# Side-chain replacements in a minibinder against GlcNAc-PI de-N-acetylase

The target is a bacterial GlcNAc-PI de-N-acetylase.

Target sequence: MNILAIGPHPDDIEFGCGGALIKYIKKRHNVYLLVLTKGGIRGNGEVRKKEQEAAAEFMKAKQVFWGNFKDTEVPINNNLISTIEGVINKTKPHIIFFNYIDDTHQDHRVIAQACASATRYIKEALHYEVPTSQNFQPDIFVDIGDVLDKKLQLLGIHASQVDKTKVENLTILESARSCAIFRGYQGRVKYAEGFKAIRILKEI

Starting binder sequence: FYSEKFFKFYAGSPKPFRKALRALAKAIDSGDKKLFKKAEKAAKKAAKKASPSERAILQSAIELFKTLN

Predicted complex (target, then binder):
Amino acid sequence: MNILAIGPHPDDIEFGCGGALIKYIKKRHNVYLLVLTKGGIRGNGEVRKKEQEAAAEFMKAKQVFWGNFKDTEVPINNNLISTIEGVINKTKPHIIFFNYIDDTHQDHRVIAQACASATRYIKEALHYEVPTSQNFQPDIFVDIGDVLDKKLQLLGIHASQVDKTKVENLTILESARSCAIFRGYQGRVKYAEGFKAIRILKEI
Amino acid sequence: FYSEKFFKFYAGSPKPFRKALRALAKAIDSGDKKLFKKAEKAAKKAAKKASPSERAILQSAIELFKTLN
């Protein structure tokens, strides 16, 4: 299968669905990444780009695509939608993951809205959550217990971001582990990633 | 832990930084607390003359080891 994961900034994909992507890659599926900005407002954009590409290499993703939109200036327009559709046409994904629309970050809201339009013909599409997501009520759980350490290593490759929570004594590593524990309990395992389904085509 | 491509991004960085980062990567791969203690000391010394970006990377590797172990 071909899987496409779409994220606003470097690290969003790895936080939201890094465990699921590692599991798909272990099963020899093709994972592609689309990152719409370099995240230059909250760090050096070229450093963050290199971190994202190193993260893709670590998990063995096939390719990272870049939208090259400016952080905090992502417009709601046909160019954004066409950029996403262009990557969908190149990768022909069976499953698409993207961020949730209810979010405190303006770029996340705009990108989730554009993804909803661009993915309207894709049979399987899921939202993932990030720390800024709000009212996220997952209905799909992926057990990540066997890959949690790899997910934390993957997030650690985004080294410039690990300490940038703005919360004293809190890293994104601890946040991701706690999220995995919380969603694990809901999913009846120790560690899980939670997803909100847009569409799931079940084959019996 | 880190790929050779990742280390290559920092090939122009000072030798103390490059050595400390490789030592931290080895500690992360092994989970060995003795290797970590040595790597952490080297990282703190390298950080005194490191750029803000280089310091962030060293600190991230330290926090990753602590989170995993």
């Amino acid at each position: 299968m071909n899987i496409l994961a779409i994220g606003p900034h470097p690290d969003d994909i790895e936080f939201g669905c890094g465990g699921a992507l590692i599991k798909y890659i272990k099963k020899r599926h093709n994972v592609y990444l689309l990152v719409l900005t370099k995240g230059g407002i909250r760090g050096n954009g070229e450093v963050r780009k290199k971190e994202q590409e190193a993260a893709a290499e670590f998990m063995k993703a096939k390719q990272v695509f870049w939208g090259n939109f400016k952080d905090t200036e992502v417009p709601i327009n046909n160019n954004l939608i066409s950029t996403i559709e262009g990557v969908i046409n190149k990768t022909k994904p069976h499953i698409i993951f993207f961020n949730y629309i209810d979010d405190t970050h303006q770029d996340h809201r705009v990108i989730a809205q554009a993804c909803a339009s661009a993915t309207r013909y894709i049979k399987e599409a899921l939202h993932y959550e990030v720390p800024t997501s709000q009212n996220f009520q997952p209905d799909i759980f992926v057990d990540i217990g066997d890959v949690l350490d790899k997910k934390l290593q993957l997030l650690g490759i985004h080294a410039s971001q690990v300490d940038k929570t703005k919360v004293e004594n809190l890293t994104i590593l601890e946040s991701a582990r706690s999220c995995a524990i919380f969603r694990g309990y809901q999913g009846r395992v120790k560690y899980a990633e939670g997803f909100k389904a847009i569409r799931i085509l079940k084959e019996i | 832990f880190y790929s050779e491509k990742f280390f290559k991004f920092y090939a122009g960085s000072p030798k103390p930084f490059r050595k400390a980062l490789r030592a931290l990567a080895k500690a992360i791969d092994s989970g060995d607390k003795k290797l970590f203690k040595k790597a952490e000391k080297a990282a703190k010394k390298a950080a005194k003359k490191a750029s803000p970006s280089e310091r962030a990377i060293l600190q991230s590797a330290i926090e990753l080891f602590k989170t995993l172990n």

Every structure and every statement about binding here comes from computation rather than experiment.

## Binder helices 1, 2 and 4

The first variant changes I to Q at position 28, in binder helix 2. The starting design, our initial parent, cannot be placed reliably on the target, so I28 has no assignable contacts. One would expect this variant to bind about as tightly as the parent. Its placement is just as uncertain, and I28 stays.

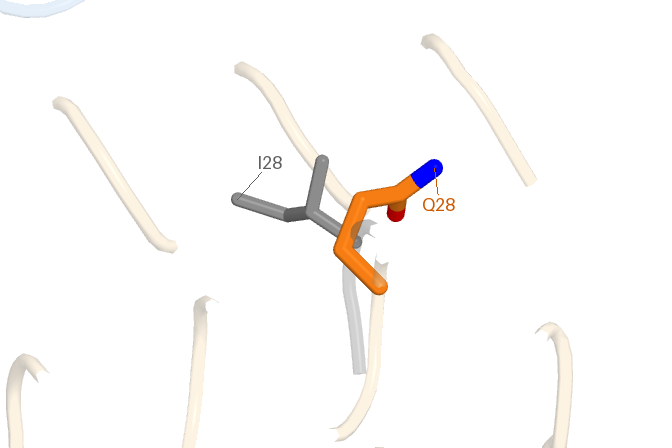
I to Q at position 28, with the old binder overlaid on the new pose, the old side chain gray and the new one orange; target residues, blue in close-ups, are too distant to appear. Dashes in these pictures mark polar contacts in a single prediction; the description keeps to bonds found in a majority of the models.

Next come F to L at position 6, in helix 1, and E to D at position 63, in helix 4, neither with known partners. The predicted affinity of the pair trails that of the parent. Both side chains get smaller, but without a dependable structure we cannot say which matters or why.

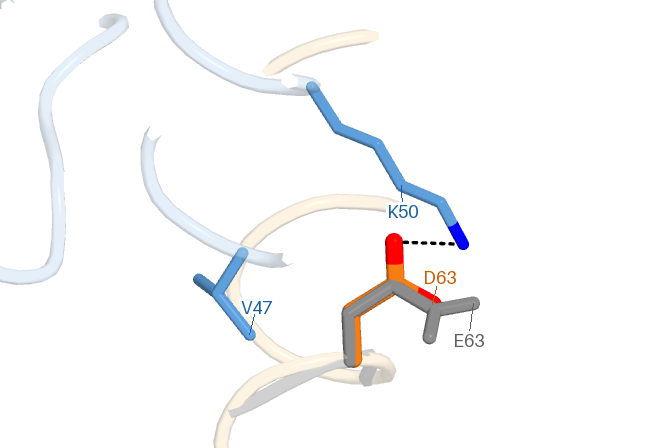
E to D at position 63, with target V47 and K50 and the old binder overlaid on the new pose.

Another pair changes A to W at position 56 and S to W at position 60, a turn apart on helix 4, with the old contacts again undefined. For this binder, the two tryptophans are predicted to hinder binding. Excess bulk is a plausible cause, though the complex remains too uncertain to show a clash.

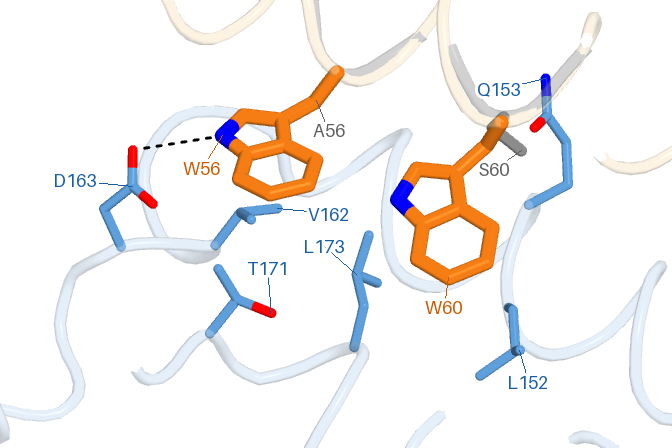
A to W at position 56 and S to W at position 60, overlaid near target L152, Q153, V162, D163, T171 and L173.

Farther along helix 4 is T to Y at position 67, where the threonine's partners are likewise unresolved. With tyrosine, computed binding comes out weaker than for the parent. No trustworthy pose emerges to explain it, and the starting design remains the parent.

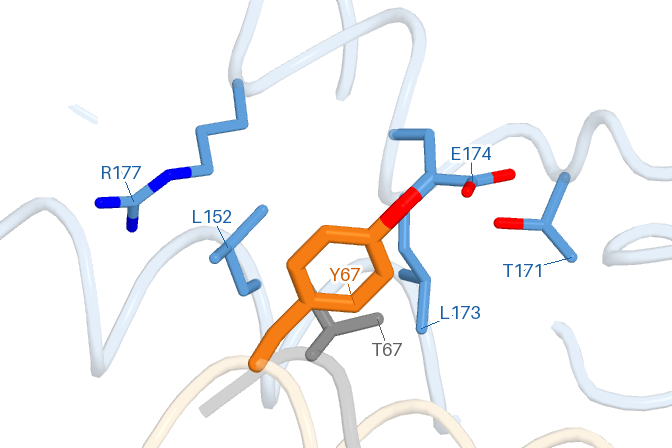
T to Y at position 67, with target L152, T171, L173, E174 and R177.

## Helix 4 and the target surface from L152 to L173

The replacement I to L at position 57 moves a branch point in a residue whose contacts are undetermined. This variant is expected to bind more tightly than the parent, and it becomes the new parent. The complex now has a credible pose, with binder L57 resting against target A159. Leucine suits a helix better than β-branched isoleucine and may also fit more easily against the small alanine.

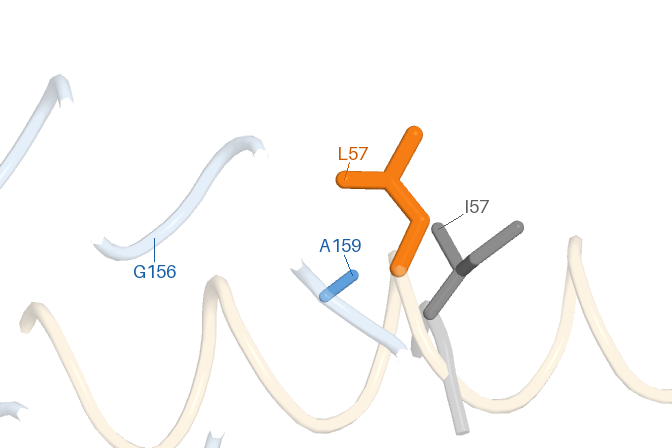
I to L at position 57, with target G156 and A159.

In this parent, binder T67 lies against target L173, and the next variant changes T to R at position 67. Its modelled affinity falls far below the parent's. The binder no longer docks convincingly. Since tyrosine also fared poorly, the likely inference is that this site prefers a compact side chain, and T67 is kept.

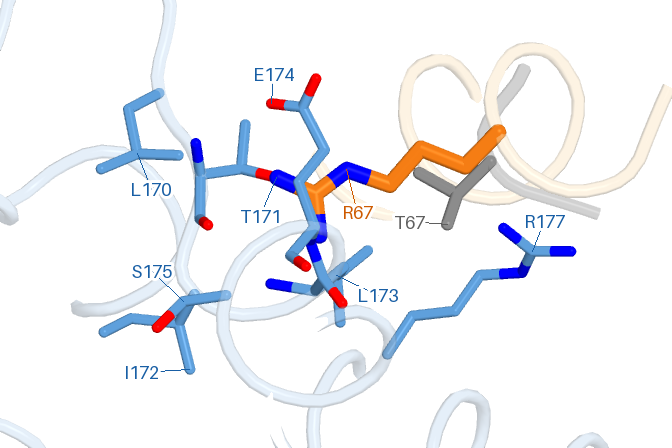
T to R at position 67, laid onto the parent's pose beside target residues L170 to S175 and R177.

Two helix 4 replacements follow together, S to Q at position 53 and E to R at position 63. Binder S53 touches target V47, and binder E63 touches target T171. The combination is predicted to help binding, and both are carried forward.

Binder Q53 still meets target V47, while R63 reaches target V162, D163 and T171 and forms a salt bridge with D163. Elsewhere, binder L68 picks up target L152, and binder F6 and F9 give up some contacts. Trading a negative charge for a positive one near an aspartate is an appealing explanation, but neither replacement is tested alone.

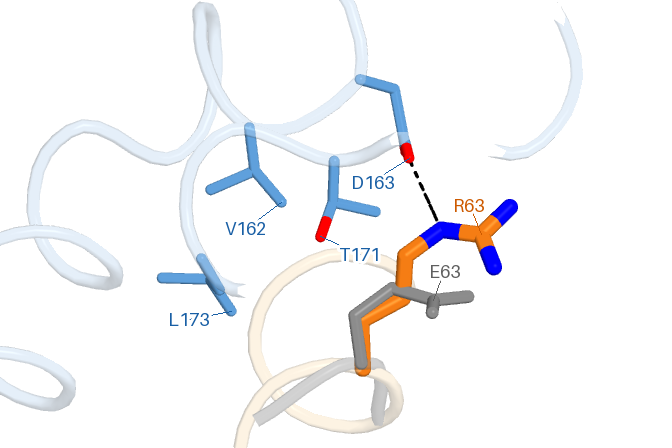
E to R at position 63, with target V162, D163, T171 and L173.

The replacement L to M at position 64 alters a residue nestled among target L152, Q153 and L173. With methionine, predicted binding comes out far weaker than for the parent. M64 touches the same residues, so the contacts alone do not explain the loss. Perhaps branched leucine fills the space better than a slender, flexible chain.

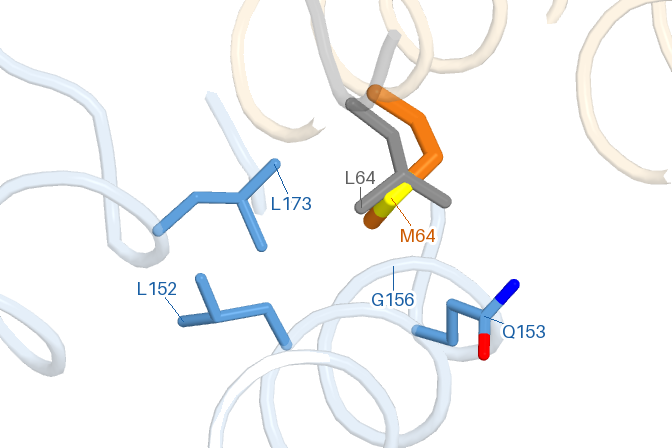
L to M at position 64, with target L152, Q153, G156 and L173.

One turn back is S to N at position 60. The serine hydrogen-bonds to the backbone of target G156 and sits against target A159 and V162. One would expect this variant to bind far more weakly than the parent. Its position on the target becomes uncertain. Asparagine can form hydrogen bonds too, but its larger amide probably cannot fit where the hydroxyl does.

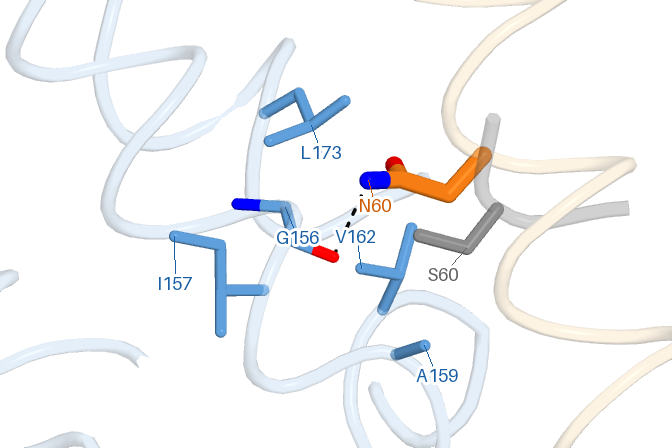
S to N at position 60, with target G156, I157, A159, V162 and L173.

Next door, A to Q at position 61 lengthens a residue that makes no consistent contact with the target. The computed affinity exceeds the parent's, and Q61 is adopted. The glutamine forms its own hydrogen bond to the backbone of target G156, plausibly anchoring helix 4 in a way alanine cannot. Binder F1 also leaves target Q153 for I22, M59 and K150, so the benefit may not be entirely local.

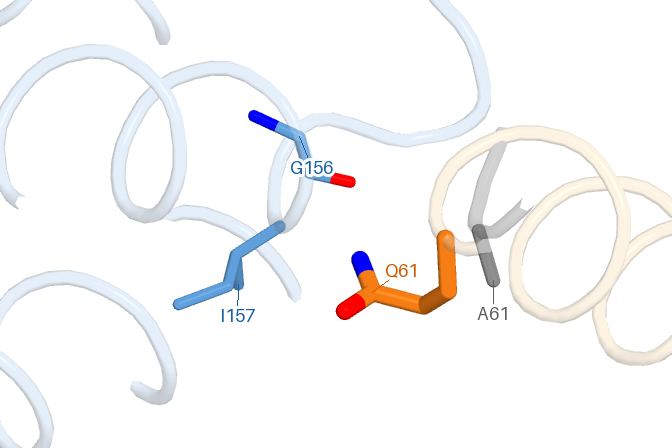
A to Q at position 61, with target G156 and I157.

## The N-terminal loop, helix 1 and the start of helix 4

In the binder's N-terminal loop, Y to E at position 2 removes a ring that leans on target F58 and Q153. This replacement is predicted to hinder binding. E2 makes a salt bridge with target K60, but binder F1 loses target I22 and M59, and binder D29 loses its hydrogen bond to target Q153. The new ion pair apparently does not repay the lost packing, so Y2 stays.

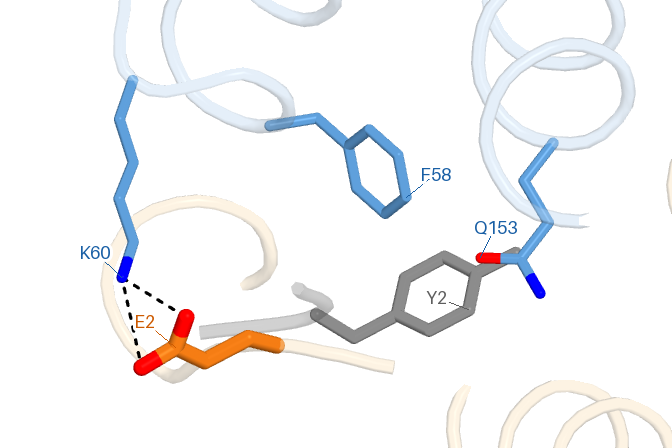
Y to E at position 2, with target F58, K60 and Q153.

Back on helix 4, S to G at position 60 removes the side chain from a residue that hydrogen-bonds to target G156 and fits against G156, A159 and V162. With glycine, modelled binding comes out far weaker than for the parent. G60 only grazes V162, the hydrogen bond is gone, and contacts at the binder's N-terminus rearrange. With both larger and smaller residues disfavored, this site seems to need serine's combination of small size and a hydroxyl.

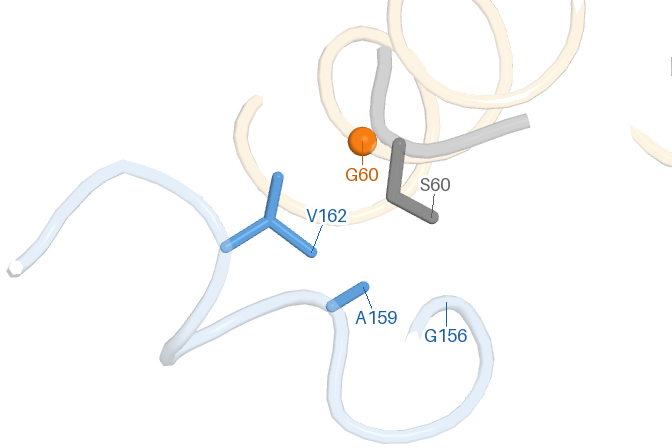
S to G at position 60, with target G156, A159 and V162.

On helix 1 we have F to H at position 9. Binder F9 lies across target E53, A54 and E57 and makes a backbone hydrogen bond to target K50. One would expect the histidine variant to bind more tightly, and it takes over as parent. H9 keeps the same packing partners without the bond to K50, so no added contact accounts for the gain. A smaller, polar ring may simply be more comfortable between two glutamates.

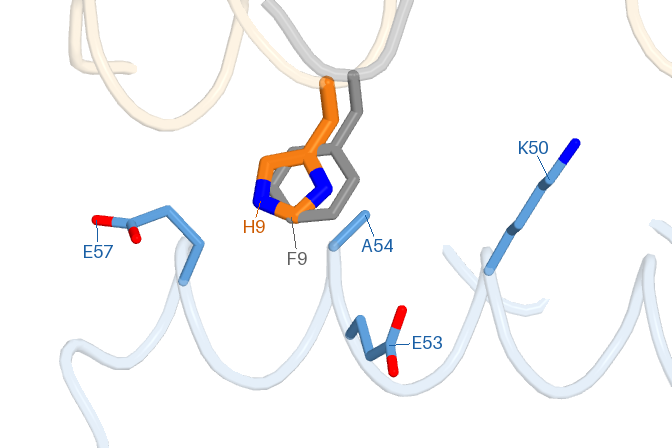
F to H at position 9, with target K50, E53, A54 and E57.

The next variant combines F to L at position 1 with H to M at position 9. Binder F1 contacts target I22, K26, F58, M59 and K150, while H9 contacts target E53, A54 and E57. The predicted affinity trails that of the parent.

L1 retains only K150, whereas M9 keeps the histidine's partners and restores the backbone bond to target K50. Binder D29 also loses its bond to target Q153, amid other shifts. The shrunken contact at position 1 is a natural suspect, but its effect cannot be separated from losing the histidine.

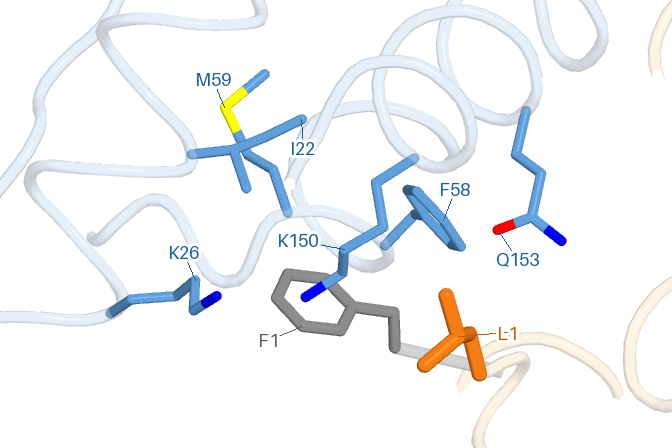
F to L at position 1, with target I22, K26, F58, M59, K150 and Q153.

On helix 4, A to G at position 56 takes away a methyl group that touches target A159. For this binder, the replacement is predicted to be binding-neutral, and the parent stands. G56 hardly reaches A159, and binder R63 loses its packing against target D163. The methyl seems to contribute little, in contrast to the serine side chain one turn away.

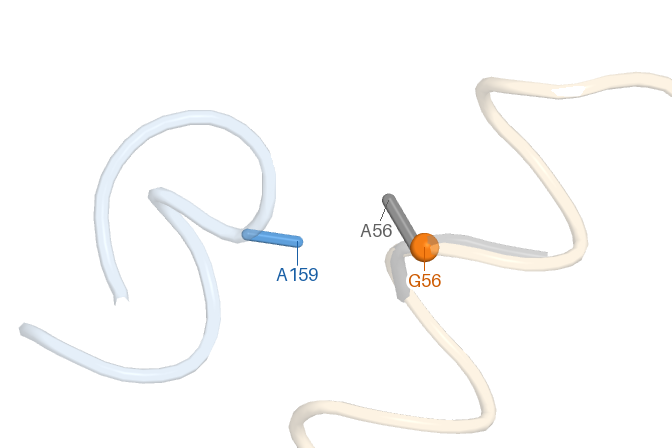
A to G at position 56, with target A159.

The replacement H to I at position 9 exchanges the ring lying on target E53, A54 and E57 for an aliphatic chain. With isoleucine, computed binding comes out far weaker than for the parent. I9 keeps A54 and E57 but loses E53. Binder K5 gains a salt bridge to target E57, yet binder F1, F6 and D29 lose their contacts with target I22, A54 and Q153, respectively. A nonpolar, β-branched residue probably suits this acidic patch poorly and may unsettle helix 1.

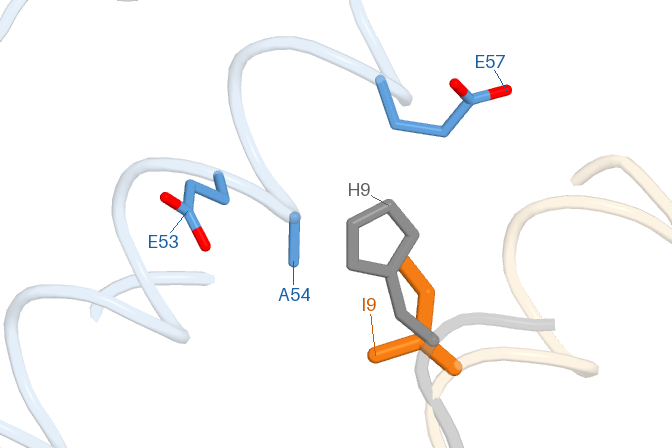
H to I at position 9, with target E53, A54 and E57.

Another variant pairs H to F at position 9 with Q to D at position 53. Binder H9 rests on that same patch, and binder Q53 on target V47. One would expect this variant to bind more weakly than the parent. The whole binder shifts: F9 now meets target V47 and K50, D53 just brushes target N44, and F1 trades target I22, M59 and K150 for Q153 and I157. Phenylalanine already ranks below histidine here, so the aspartate's share is unclear.

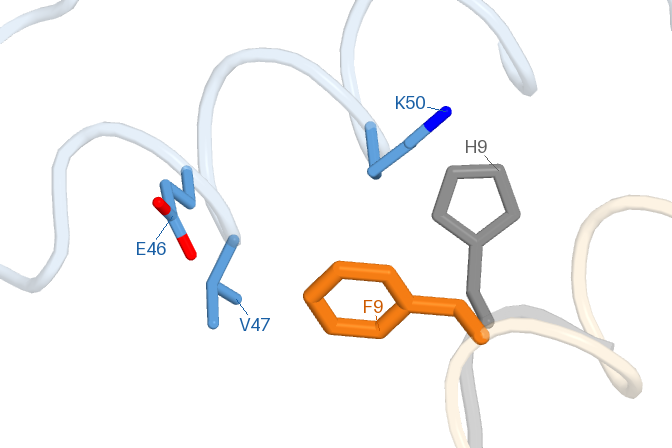
H to F at position 9, with target E46, V47 and K50 and the old binder overlaid on the new pose.

In the N-terminal loop, Y to L at position 2 replaces the tyrosine that contacts target F58 and Q153. The predicted affinity roughly equals that of the parent, which is retained. L2 keeps both partners and adds target I157, and binder H9 and Q61 gain hydrogen bonds to target E57 and Q153, respectively. Against that, binder F1 loses target I22 and M59, and binder F6 loses target F58. Taken with the glutamate variant, this suggests that position 2 needs hydrophobic surface more than a ring.

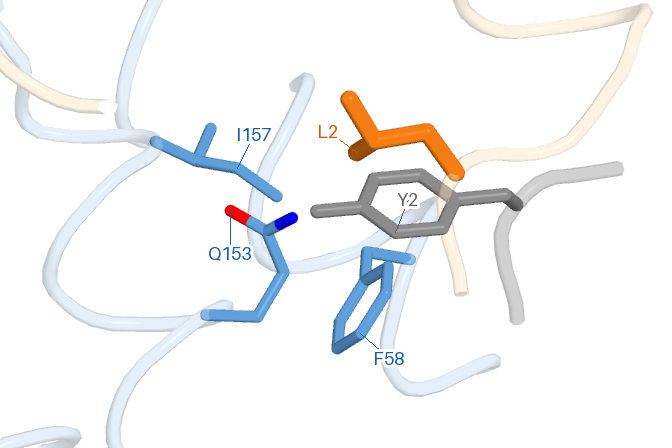
Y to L at position 2, with target F58, Q153 and I157.

## The whole interface

The best design overall carries F to H at position 9, S to Q at position 53, I to L at position 57, A to Q at position 61 and E to R at position 63. It is predicted to bind far better than the starting design, and its interface is modelled with confidence.

Final binder sequence: FYSEKFFKHYAGSPKPFRKALRALAKAIDSGDKKLFKKAEKAAKKAAKKASPQERALLQSQIRLFKTLN

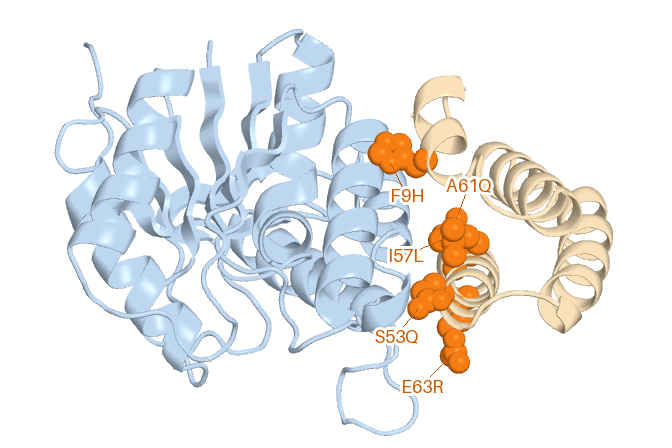
The final complex, with the target pale blue, the binder pale orange and the side chains that differ from the start shown as orange spheres.

Along helix 4, the predictions favor a close fit around target G156 and A159: leucine at binder position 57 for packing, and serine at 60 and glutamine at 61 for hydrogen bonds to the G156 backbone. Against target L173, they favor leucine at 64 and a compact threonine at 67. Arginine at 63, facing target D163, and glutamine at 53, facing target V47, are supported as a pair. Position 56 accepts alanine or glycine.

At the binder's other end, the predictions favor histidine at 9, against target E53 and E57, and tyrosine or leucine at 2, against target F58. Phenylalanines at 1 and 6 also cover F58, although neither is tested alone. Binder I28 and D29 meet target Q153, and binder K5 and L68 add contacts with target E57 and L152, respectively.

The largest predicted penalties come from asparagine or glycine at binder position 60, methionine at 64, arginine at 67 and isoleucine at 9. Tyrosine at 67 and glutamate at 2 are also best avoided, the latter even though it offers a salt bridge.